The target is a DUF982 domain-containing protein from the bacterium *Phyllobacterium*, where DUF marks a domain of unknown function. The binder is a nanobody, a single antibody domain that reaches its target mainly through three loops, CDR1, CDR2 and CDR3. In both chains, residues are numbered sequentially from the first one shown, not by an antibody numbering scheme.

Target sequence: MMFKPVKVRTPDGGSPKRIVSLAEATEFILLEWPPSDSMTLEHARQACLDAISGKVPVETARAAFIAAAKESGIYVRRSKLKKLVRLVTDTATPSNAADPSAA

The site is mostly helical. The target's Ala23, Leu30, Leu31, Leu49 and Ile52 offer greasy surface, with the acidic Glu27, Glu32 and Glu42 and the basic Arg45 among them. Loop residues Met1, Met2, Pro35, Ser36 and Asp37 lie at the edges.

Starting nanobody: QVQLVESGGGLVQPGGSLRLSCAASGFTGSATFEGWFRQDPGKEREFVAALRTSGGRTAYADSVKGRFTISRDNAKNTLYLQMNNPKPEDTAVYYCARLGLDIDPQSLMFELYWGQGTQVTVSS

Structure prediction before any mutation:
Amino acid sequence: MMFKPVKVRTPDGGSPKRIVSLAEATEFILLEWPPSDSMTLEHARQACLDAISGKVPVETARAAFIAAAKESGIYVRRSKLKKLVRLVTDTATPSNAADPSAA
Amino acid sequence: QVQLVESGGGLVQPGGSLRLSCAASGFTGSATFEGWFRQDPGKEREFVAALRTSGGRTAYADSVKGRFTISRDNAKNTLYLQMNNPKPEDTAVYYCARLGLDIDPQSLMFELYWGQGTQVTVSS
């Protein structure tokens, strides 16, 4: 079963990280999560491990991951980024792209 | 076949130290991370520490930060957990875990391996 992508903010404030697999979600929630002792976070960690082991559906782990991300304030809606890329592509002016002449 | 074997558990006094080892053998695939988890009798499994196999990034549960250190000896293919200043609430069976991932982006197959556990008991 495919893991629908999720975007999360990183602790260093850089570009959001796009999580595209259960294994990547598990690595992030174990290794890269902001400091927290929340029960929601621990539940999400265990759900990801259980999903890897086949004990729960991947969708259950993804939902728990998103719940923890929202509670920790790091969840990012993916559709905004796609819209922005589309708008930038549509508004690009061709005048800057016409400088191939070496004179 | 593949094996993860924990050792080094036992009885320790509060404020002492103990080092757990997890020897890996038989693995032919790549791994993403290795880690330590624990389960106290009658409680749910709890994350303790993890280490990314590439790059050496580490992470710790808040309850063990500053007291426990995860490390790896690549030559021995062995993961360690150094437990300094243990407390009675650290009493649990400690398990090492290894996640091997299929790098094919169209595959969702990956393997999570667990050791059999080693008991750590911190006396009161």

In the starting model, the binder's Phe33 (CDR1) sat against the target's Thr26, Glu27 and Leu30. In CDR2, Ala50, Arg52 and Ala59 all met the target's Leu31. In CDR3, Leu99 lay on Ile52, Phe110 on Ala23 and Leu112 on Leu49. Framework residues helped too: Phe37 and Phe47 covered Leu30, Arg45 paired with Asp50, and Asp62 bonded to the backbone of Ser36.

Every structure and every binding outcome here was computed from predicted interfaces; none has been measured. Each trial was compared with the baseline, the best predicted design up to that point.

## Trial 1: positions 32, 54, 108 and 109

This trial put tyrosine in place of Thr32, threonine in place of Ser54, aspartate in place of Leu108 and asparagine in place of Met109. The result was a much poorer predicted binder, and the baseline stayed as it was. Thr32 had rested on the target's Glu27, while the other three had no lasting contact with the target. The model of the variant gave no trustworthy placement, so its new contacts cannot be read. Tyrosine is far larger than threonine and may have been hard to fit beside Glu27, but the four changes were never separated.

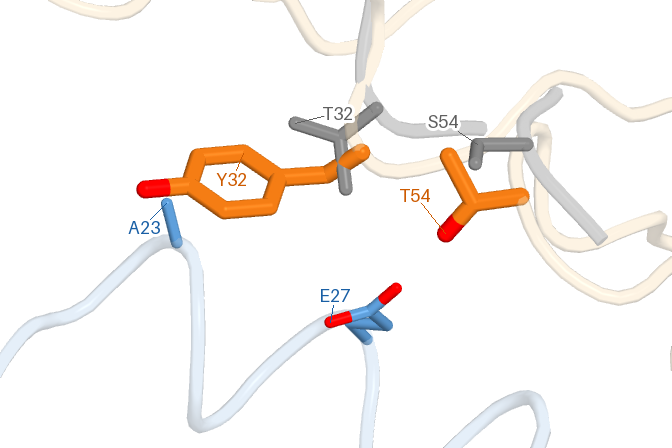
Tyrosine in place of Thr32 and threonine in place of Ser54, with the old side chains in gray, the new ones in orange and the target's Ala23 and Glu27 in blue. Throughout, dashed lines are the polar contacts of just the one model drawn; the text follows the consensus of the predictions, so the two can differ.

## Trial 2: positions 52, 99 and 108

Lysine took the place of Arg52, isoleucine that of Leu99 and aspartate that of Leu108. Together they were predicted to weaken binding greatly, so the baseline was kept. Arg52 had lain on the target's Leu31 and Leu99 on Ile52; Leu108 had made no steady contact. Two of the swaps were mild, since lysine keeps arginine's positive charge and isoleucine is as greasy as leucine. The old contacts do not explain so large a loss, and the variant's interface was not modelled reliably.

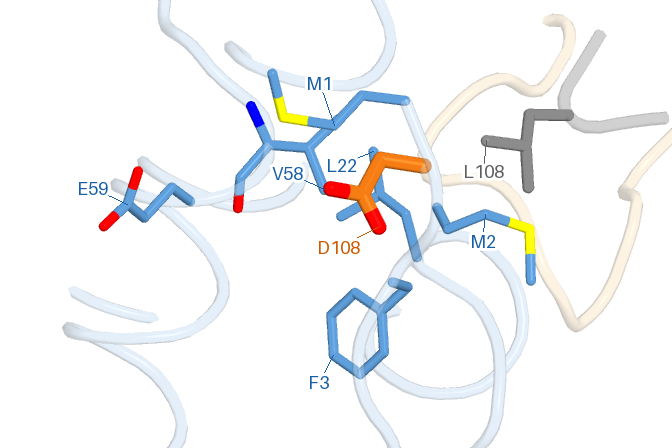
Aspartate in place of Leu108, laid onto the earlier design's pose, near the target's Met1, Met2, Phe3, Leu22, Val58 and Glu59.

## Trial 3: positions 57, 99 and 110

Here phenylalanine replaced Arg57, tyrosine replaced Leu99 and leucine replaced Phe110. A large predicted loss followed, and the baseline did not change. Arg57, in CDR2, had only grazed the target's Leu31 and Glu32, whereas Leu99 and Phe110 had made firmer contact with Ile52 and Ala23. No dependable pose emerged for the variant. One possible reason is that tyrosine was too bulky for the place leucine had filled beside Ile52.

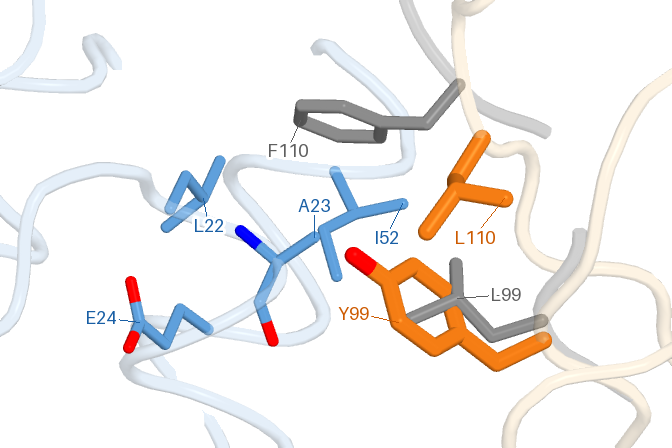
Leucine in place of Phe110 and tyrosine in place of Leu99, laid onto the earlier design's pose, near the target's Leu22, Ala23, Glu24 and Ile52.

## Trial 4: positions 51, 52, 57 and 108

The changes were phenylalanine in place of Leu51, isoleucine in place of Arg52, lysine in place of Arg57 and isoleucine in place of Leu108. The set was predicted to be severely damaging and was not carried forward. Arg52 had covered the target's Leu31, Leu51 and Arg57 had made only light contact there, and Leu108 had made none that lasted. The new arrangement could not be modelled with confidence. Isoleucine removed a positive charge from a region near the acidic Glu27 and Glu32, which may have contributed.

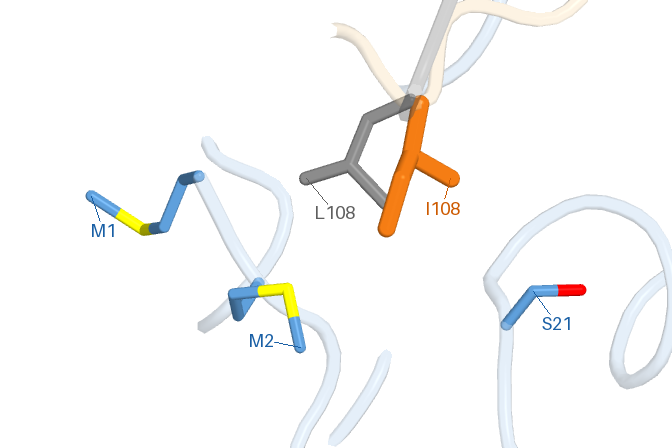
Isoleucine in place of Leu108, laid onto the earlier design's pose, near the target's Met1, Met2 and Ser21.

## Trial 5: positions 52, 108 and 110

Lysine in place of Arg52 was combined with aspartate in place of Leu108 and isoleucine in place of Phe110. This was again a far poorer predicted binder than the baseline, which remained. Arg52 and Phe110 had touched the target's Leu31 and Ala23, and Leu108 had nothing firm to lose. With no reliable model of the variant, the contacts offer no clear cause, and the trial cannot say which change did the harm.

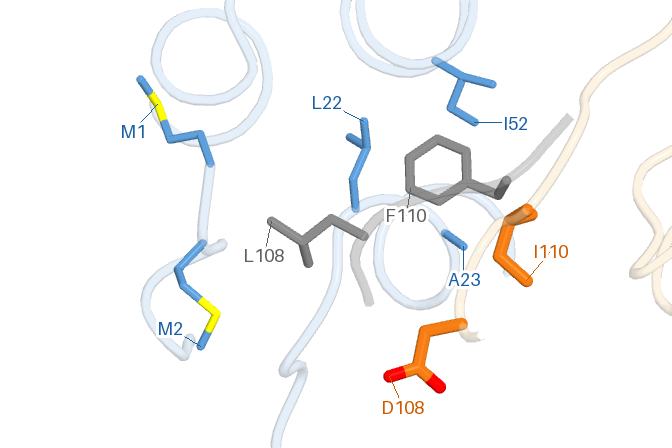
Isoleucine in place of Phe110 and aspartate in place of Leu108, laid onto the earlier design's pose, near the target's Met1, Met2, Leu22, Ala23 and Ile52.

## Trial 6: positions 51, 52, 59 and 108

Alanine replaced Leu51, lysine replaced Arg52, leucine replaced Ala59 and methionine replaced Leu108. Binding was predicted to weaken sharply, leaving the baseline in place. Three of these positions belong to the CDR2 surface facing the target's Leu31: Arg52 and Ala59 made solid contact and Leu51 a light one. The variant had no believable pose. Leucine is much larger than alanine, so it may have crowded position 59.

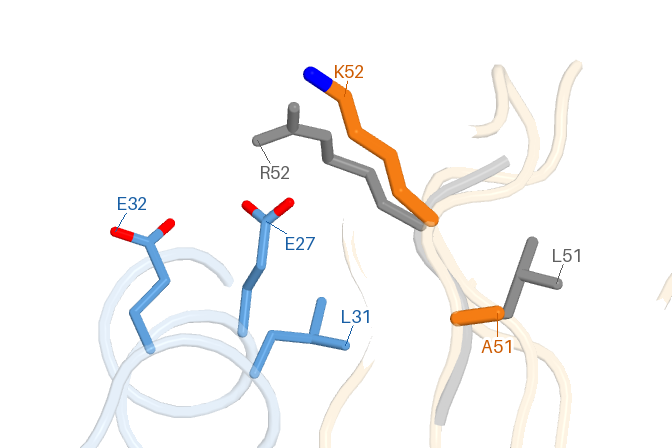
Lysine in place of Arg52 and alanine in place of Leu51, laid onto the earlier design's pose, near the target's Glu27, Leu31 and Glu32.

## Trial 7: positions 52, 99, 108 and 110

This trial joined lysine in place of Arg52, phenylalanine in place of Leu99, aspartate in place of Leu108 and isoleucine in place of Phe110. It was a poorer predicted binder, though the loss was smaller than in the trials before it, and the baseline was retained. The contacts at stake were those with the target's Leu31, Ile52 and Ala23, and their replacements were too uncertain to describe. As with tyrosine earlier, an aromatic ring at position 99 may have been too large beside Ile52.

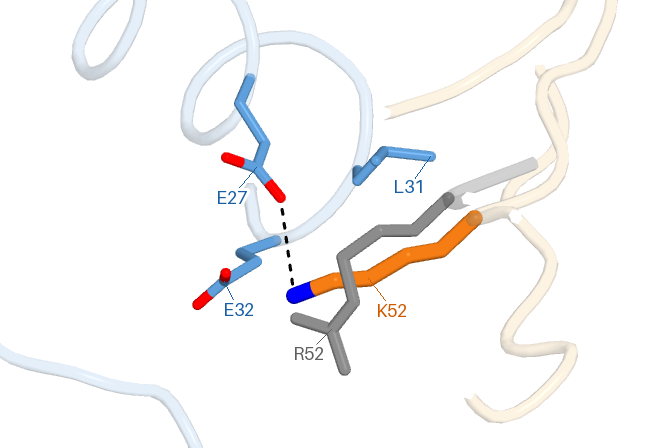
Lysine in place of Arg52, near the target's Glu27, Leu31 and Glu32.

## Trial 8: positions 52, 99 and 110

Lysine in place of Arg52, isoleucine in place of Leu99 and isoleucine in place of Phe110 were made together. The trio was a better predicted binder and became the new baseline. Lys52 still covered the target's Leu31 and now formed a salt bridge with Glu27. Ile110 kept Ala23 and added Ile52, while Ile99 was left with only light contact to Thr26, Leu30 and Leu49. Asp62, itself unchanged, gained contact with Pro35. The new pairing of opposite charges probably helped, but the three changes share the credit.

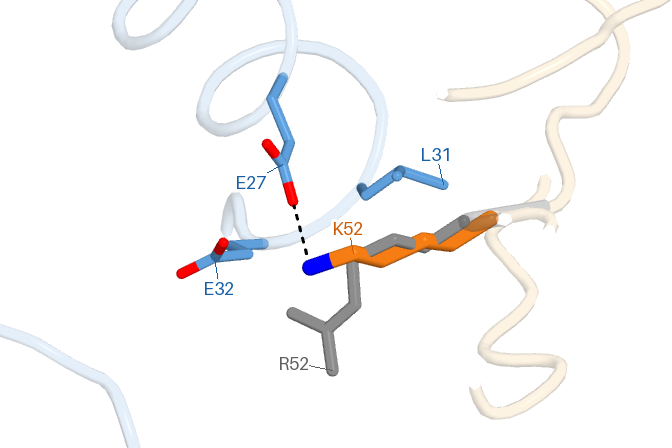
Lysine in place of Arg52, near the target's Glu27, Leu31 and Glu32.

## Trial 9: positions 100, 108, 109 and 111

On the updated baseline, threonine replaced Gly100, aspartate replaced Leu108, asparagine replaced Met109 and lysine replaced Glu111, all in CDR3. A further predicted gain resulted, and all four changes were carried forward. Leu108 had bonded to the target's Met1 backbone to backbone; Asp108 instead used its side chain to bond to that backbone, and also lay against Met1. Position 111 still only brushed Ile52, and positions 100 and 109 stayed clear of the target. Aspartate's polar side chain could make a hydrogen bond that leucine's cannot, which may be part of the gain.

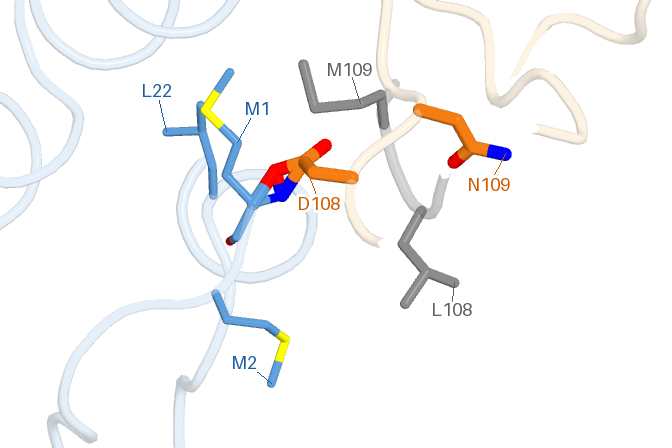
Aspartate in place of Leu108 and asparagine in place of Met109, near the target's Met1, Met2 and Leu22.

## Trial 10: positions 52, 101, 110 and 111

Asparagine was placed at Lys52, tyrosine at Leu101, tryptophan at Ile110 and tyrosine at Lys111. The combination was predicted to be highly damaging, so the baseline stood. Lys52 had held the salt bridge to the target's Glu27, Ile110 had covered Ala23 and Ile52, and Leu101 and Lys111 had made slight contacts. The variant's pose was not reliable. Asparagine carries no charge and cannot keep the salt bridge, a likely part of the loss.

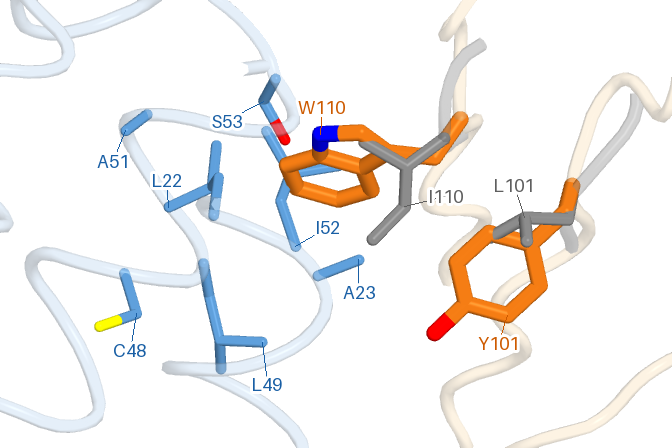
Tryptophan in place of Ile110 and tyrosine in place of Leu101, laid onto the earlier design's pose, near the target's Leu22, Ala23, Cys48, Leu49, Ala51, Ile52 and Ser53.

## Trial 11: positions 51, 57 and 112

Arginine took over from Leu51, proline from Arg57 and isoleucine from Leu112. The prediction was a large loss, and the baseline was unchanged. Yet this variant did have a readable interface. Ile112 kept the target's Leu49 and Ile52 and added Ser53, Ile99 settled more firmly on Ile52, and Arg51 and Pro57 still made light contact with Leu31. The contacts do not explain the result.

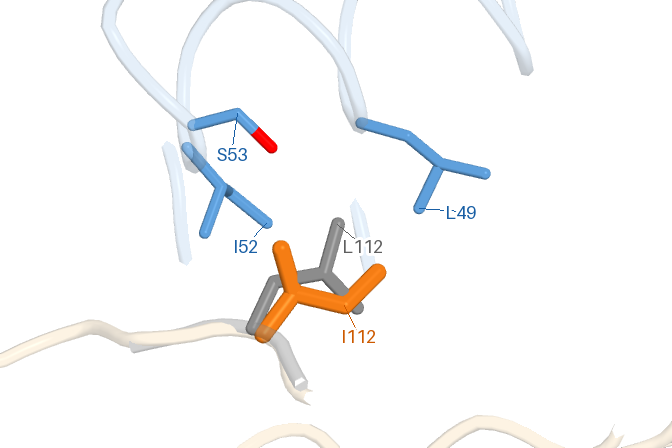
Isoleucine in place of Leu112, near the target's Leu49, Ile52 and Ser53.

## Trial 12: positions 33, 52 and 112

The changes were tyrosine in place of Phe33, arginine in place of Lys52 and tyrosine in place of Leu112. Predicted binding fell heavily, and none of them was kept. Phe33 had sat on the target's Glu27 and Leu31, Lys52 had bridged to Glu27, and Leu112 had covered Leu49 and Ile52. No firm model of the new contacts was obtained. Arginine keeps the positive charge, so lost charge is not the answer; the polar hydroxyl that tyrosine brings close to Leu31 may be.

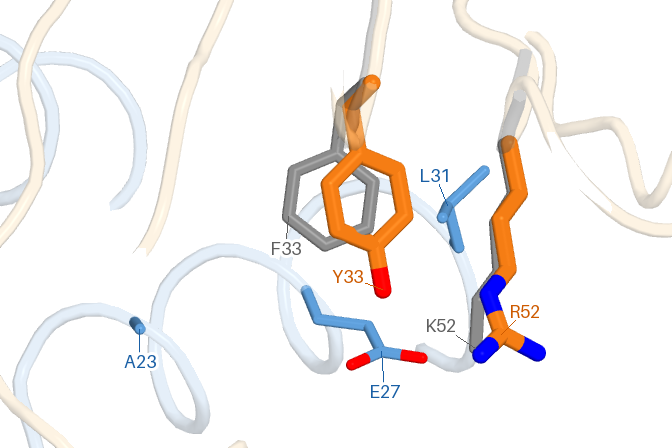
Tyrosine in place of Phe33 and arginine in place of Lys52, laid onto the earlier design's pose, near the target's Ala23, Glu27 and Leu31.

## Trial 13: positions 33, 108 and 112

Tyrosine in place of Phe33 returned, now with leucine in place of Asp108 and methionine in place of Leu112. It too was a much poorer predicted binder, and the baseline held. Asp108 had bonded to the backbone of the target's Met1, which leucine's side chain cannot do, while Leu112 had lain on Leu49 and Ile52. The variant's own contacts were unclear. Tyrosine's added polarity at position 33 is again a candidate cause, though not an isolated one.

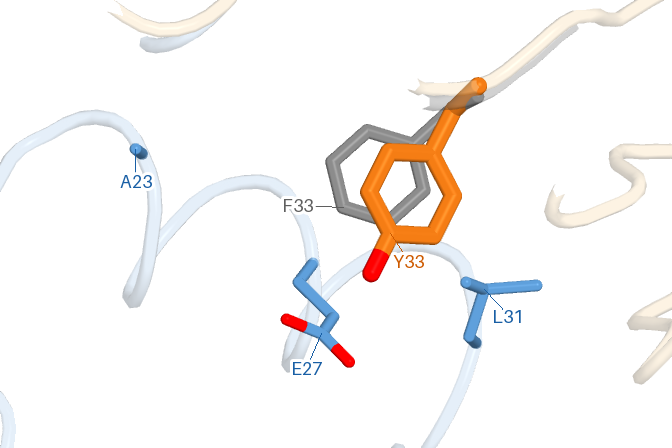
Tyrosine in place of Phe33, laid onto the earlier design's pose, near the target's Ala23, Glu27 and Leu31.

## Trial 14: positions 33, 108 and 111

Asparagine replaced Phe33, methionine replaced Asp108 and tyrosine replaced Lys111. The trial brought another large predicted loss and left the baseline alone. Before the changes, Phe33 had covered the target's Glu27 and Leu31, Asp108 had held Met1, and Lys111 had skimmed Ile52. What followed could not be modelled confidently. Small, polar asparagine is probably a poor partner for greasy Leu31.

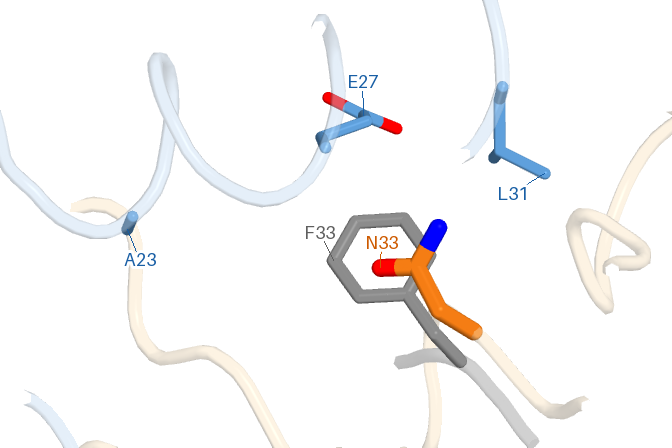
Asparagine in place of Phe33, near the target's Ala23, Glu27 and Leu31.

## Trial 15: positions 51, 108 and 110

Phenylalanine went in for Leu51, serine for Asp108 and proline for Ile110. The set was predicted to be tolerated, with binding about the same, so the baseline was not replaced. Ser108 lost the hydrogen bond to the target's Met1 and only grazed it. Pro110 still covered Ala23 and Ile52, and Phe51 kept the light touch on Leu31. Proline is nonpolar like isoleucine, which may be why those greasy contacts survived.

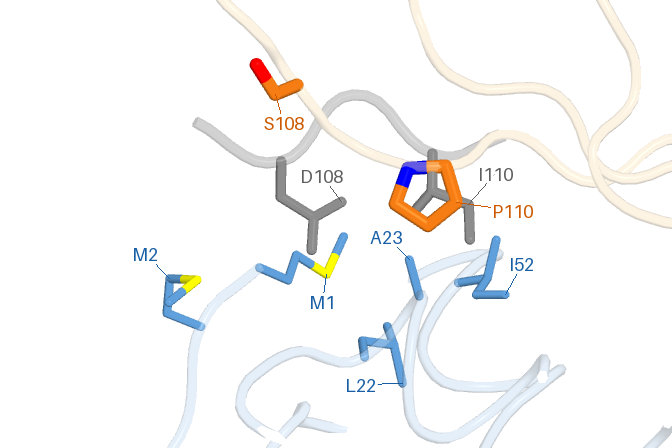
Proline in place of Ile110 and serine in place of Asp108, near the target's Met1, Met2, Leu22, Ala23 and Ile52.

## Trial 16: positions 33, 52, 59 and 99

Valine replaced Phe33, serine replaced Lys52, proline replaced Ala59 and leucine replaced Ile99. This was a poorer predicted binder, and the baseline remained. Val33 kept the target's Glu27 and Leu31 and added Leu30, Pro59 stayed on Leu31, and Leu99 met Thr26. Thr32 even gained a hydrogen bond to Glu27. However, Ser52 kept only Leu31, and Asp62 gave up Pro35 and its bond to Ser36 for contact with Asp37. Losing the salt bridge between Lys52 and Glu27 is a plausible reason for the decline.

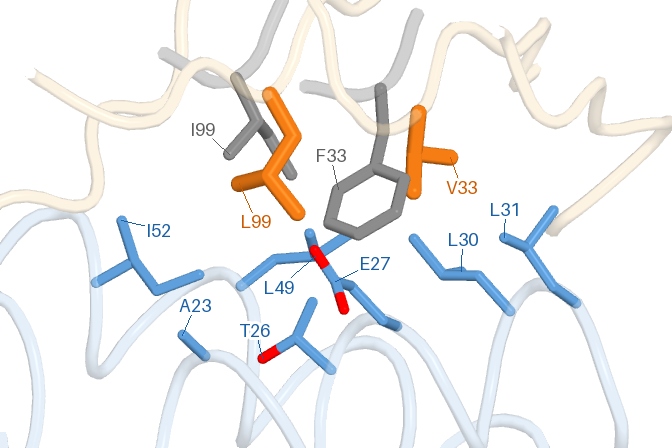
Valine in place of Phe33 and leucine in place of Ile99, near the target's Ala23, Thr26, Glu27, Leu30, Leu31, Leu49 and Ile52.

## Trial 17: positions 33, 50, 51 and 108

Tryptophan was set in place of Phe33, phenylalanine in place of Ala50, phenylalanine in place of Leu51 and glutamate in place of Asp108. The outcome was a severe predicted loss, with no change to the baseline. Phe33 and Ala50 had both met the target's Leu31, and Asp108 had bonded to Met1. The variant had no convincing pose. Phenylalanine is much larger than alanine and may have been too big for position 50.

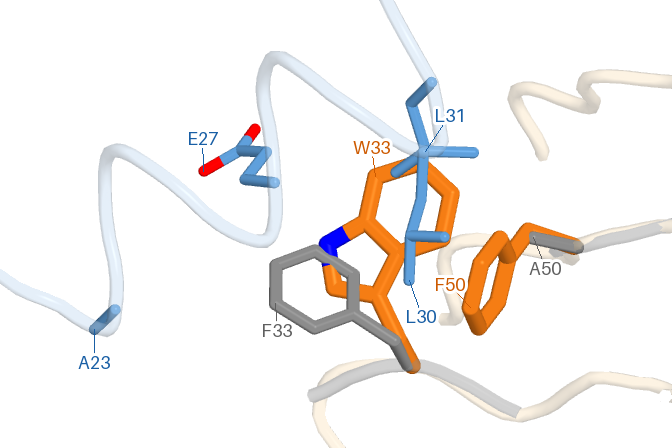
Tryptophan in place of Phe33 and phenylalanine in place of Ala50, laid onto the earlier design's pose, near the target's Ala23, Glu27, Leu30 and Leu31.

## Trial 18: positions 30, 33 and 55

Aspartate replaced Ser30, isoleucine replaced Phe33 and threonine replaced Gly55. Together they were predicted to strengthen binding, and they entered the baseline. Ile33 kept the same partners as phenylalanine, the target's Glu27 and Leu31, and Lys52 now lay against Glu27 as well as bridging to it. Positions 30 and 55 made no steady contact before or after. Isoleucine is nonpolar and suits Leu31, but the trial does not show how much of the gain came from it.

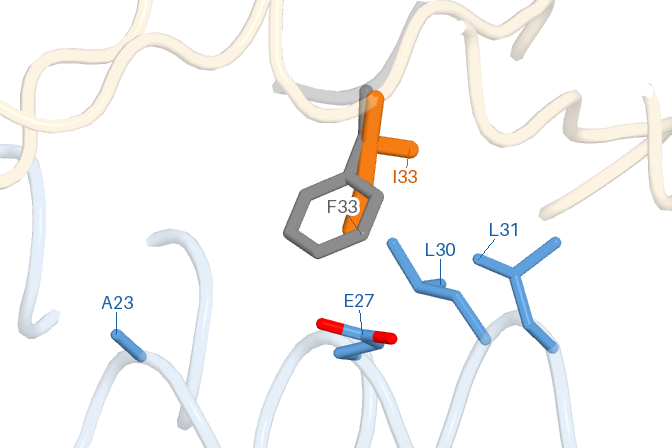
Isoleucine in place of Phe33, near the target's Ala23, Glu27, Leu30 and Leu31.

## The final design

The design from Trial 18 was the best overall, and a far better predicted binder than the starting nanobody. It carries ten changes: Asp30, Ile33, Lys52, Thr55, Ile99, Thr100, Asp108, Asn109, Ile110 and Lys111.

Final nanobody: QVQLVESGGGLVQPGGSLRLSCAASGFTGDATIEGWFRQDPGKEREFVAALKTSTGRTAYADSVKGRFTISRDNAKNTLYLQMNNPKPEDTAVYYCARITLDIDPQSDNIKLYWGQGTQVTVSS

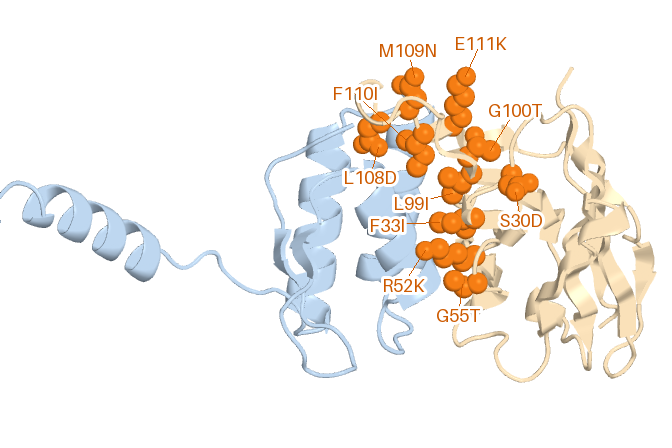
The whole final complex, with the target in pale blue, the binder in pale orange and the side chains that differ from the start as orange spheres.

## What this target wants from a binder

The predictions favor a greasy core with a few well-placed charges around it. At binder position 33, facing the target's Glu27 and Leu31, phenylalanine and then isoleucine served well. Sets containing tyrosine, asparagine, tryptophan or valine there all did worse, though always alongside other changes.

Position 52 is best given lysine, which can cover Leu31 and pair with Glu27. Sets with an uncharged residue there lost ground. Charge alone was not enough, since lysine also appeared in several failed sets and a return to arginine came with a large loss. Small alanines at positions 50 and 59 suit the surface of Leu31, and every set that replaced either one was predicted to be worse.

In CDR3, position 110 wants a nonpolar side chain against Ala23 and Ile52. Isoleucine worked in the final setting, and proline was tolerated within its set. Leucine at position 112 is worth keeping on Leu49 and Ile52, as each set that changed it fell far behind, once without visible cause. Aromatic residues at position 99 are best avoided. Aspartate at position 108 can bond to the backbone of Met1, but it failed in earlier settings, and a set with serine there did about as well, so that bond may be helpful without being essential.

Framework residues complete the interface: Phe37 and Trp114 on Leu49, Phe47 on Leu30 and Arg45, and Asp62 bonded to Ser36. They were never changed, so their importance is inferred from contacts alone. Because the changes came in groups, the same substitution could sit in a failed set and later in a successful one, and each lesson is best tested one position at a time.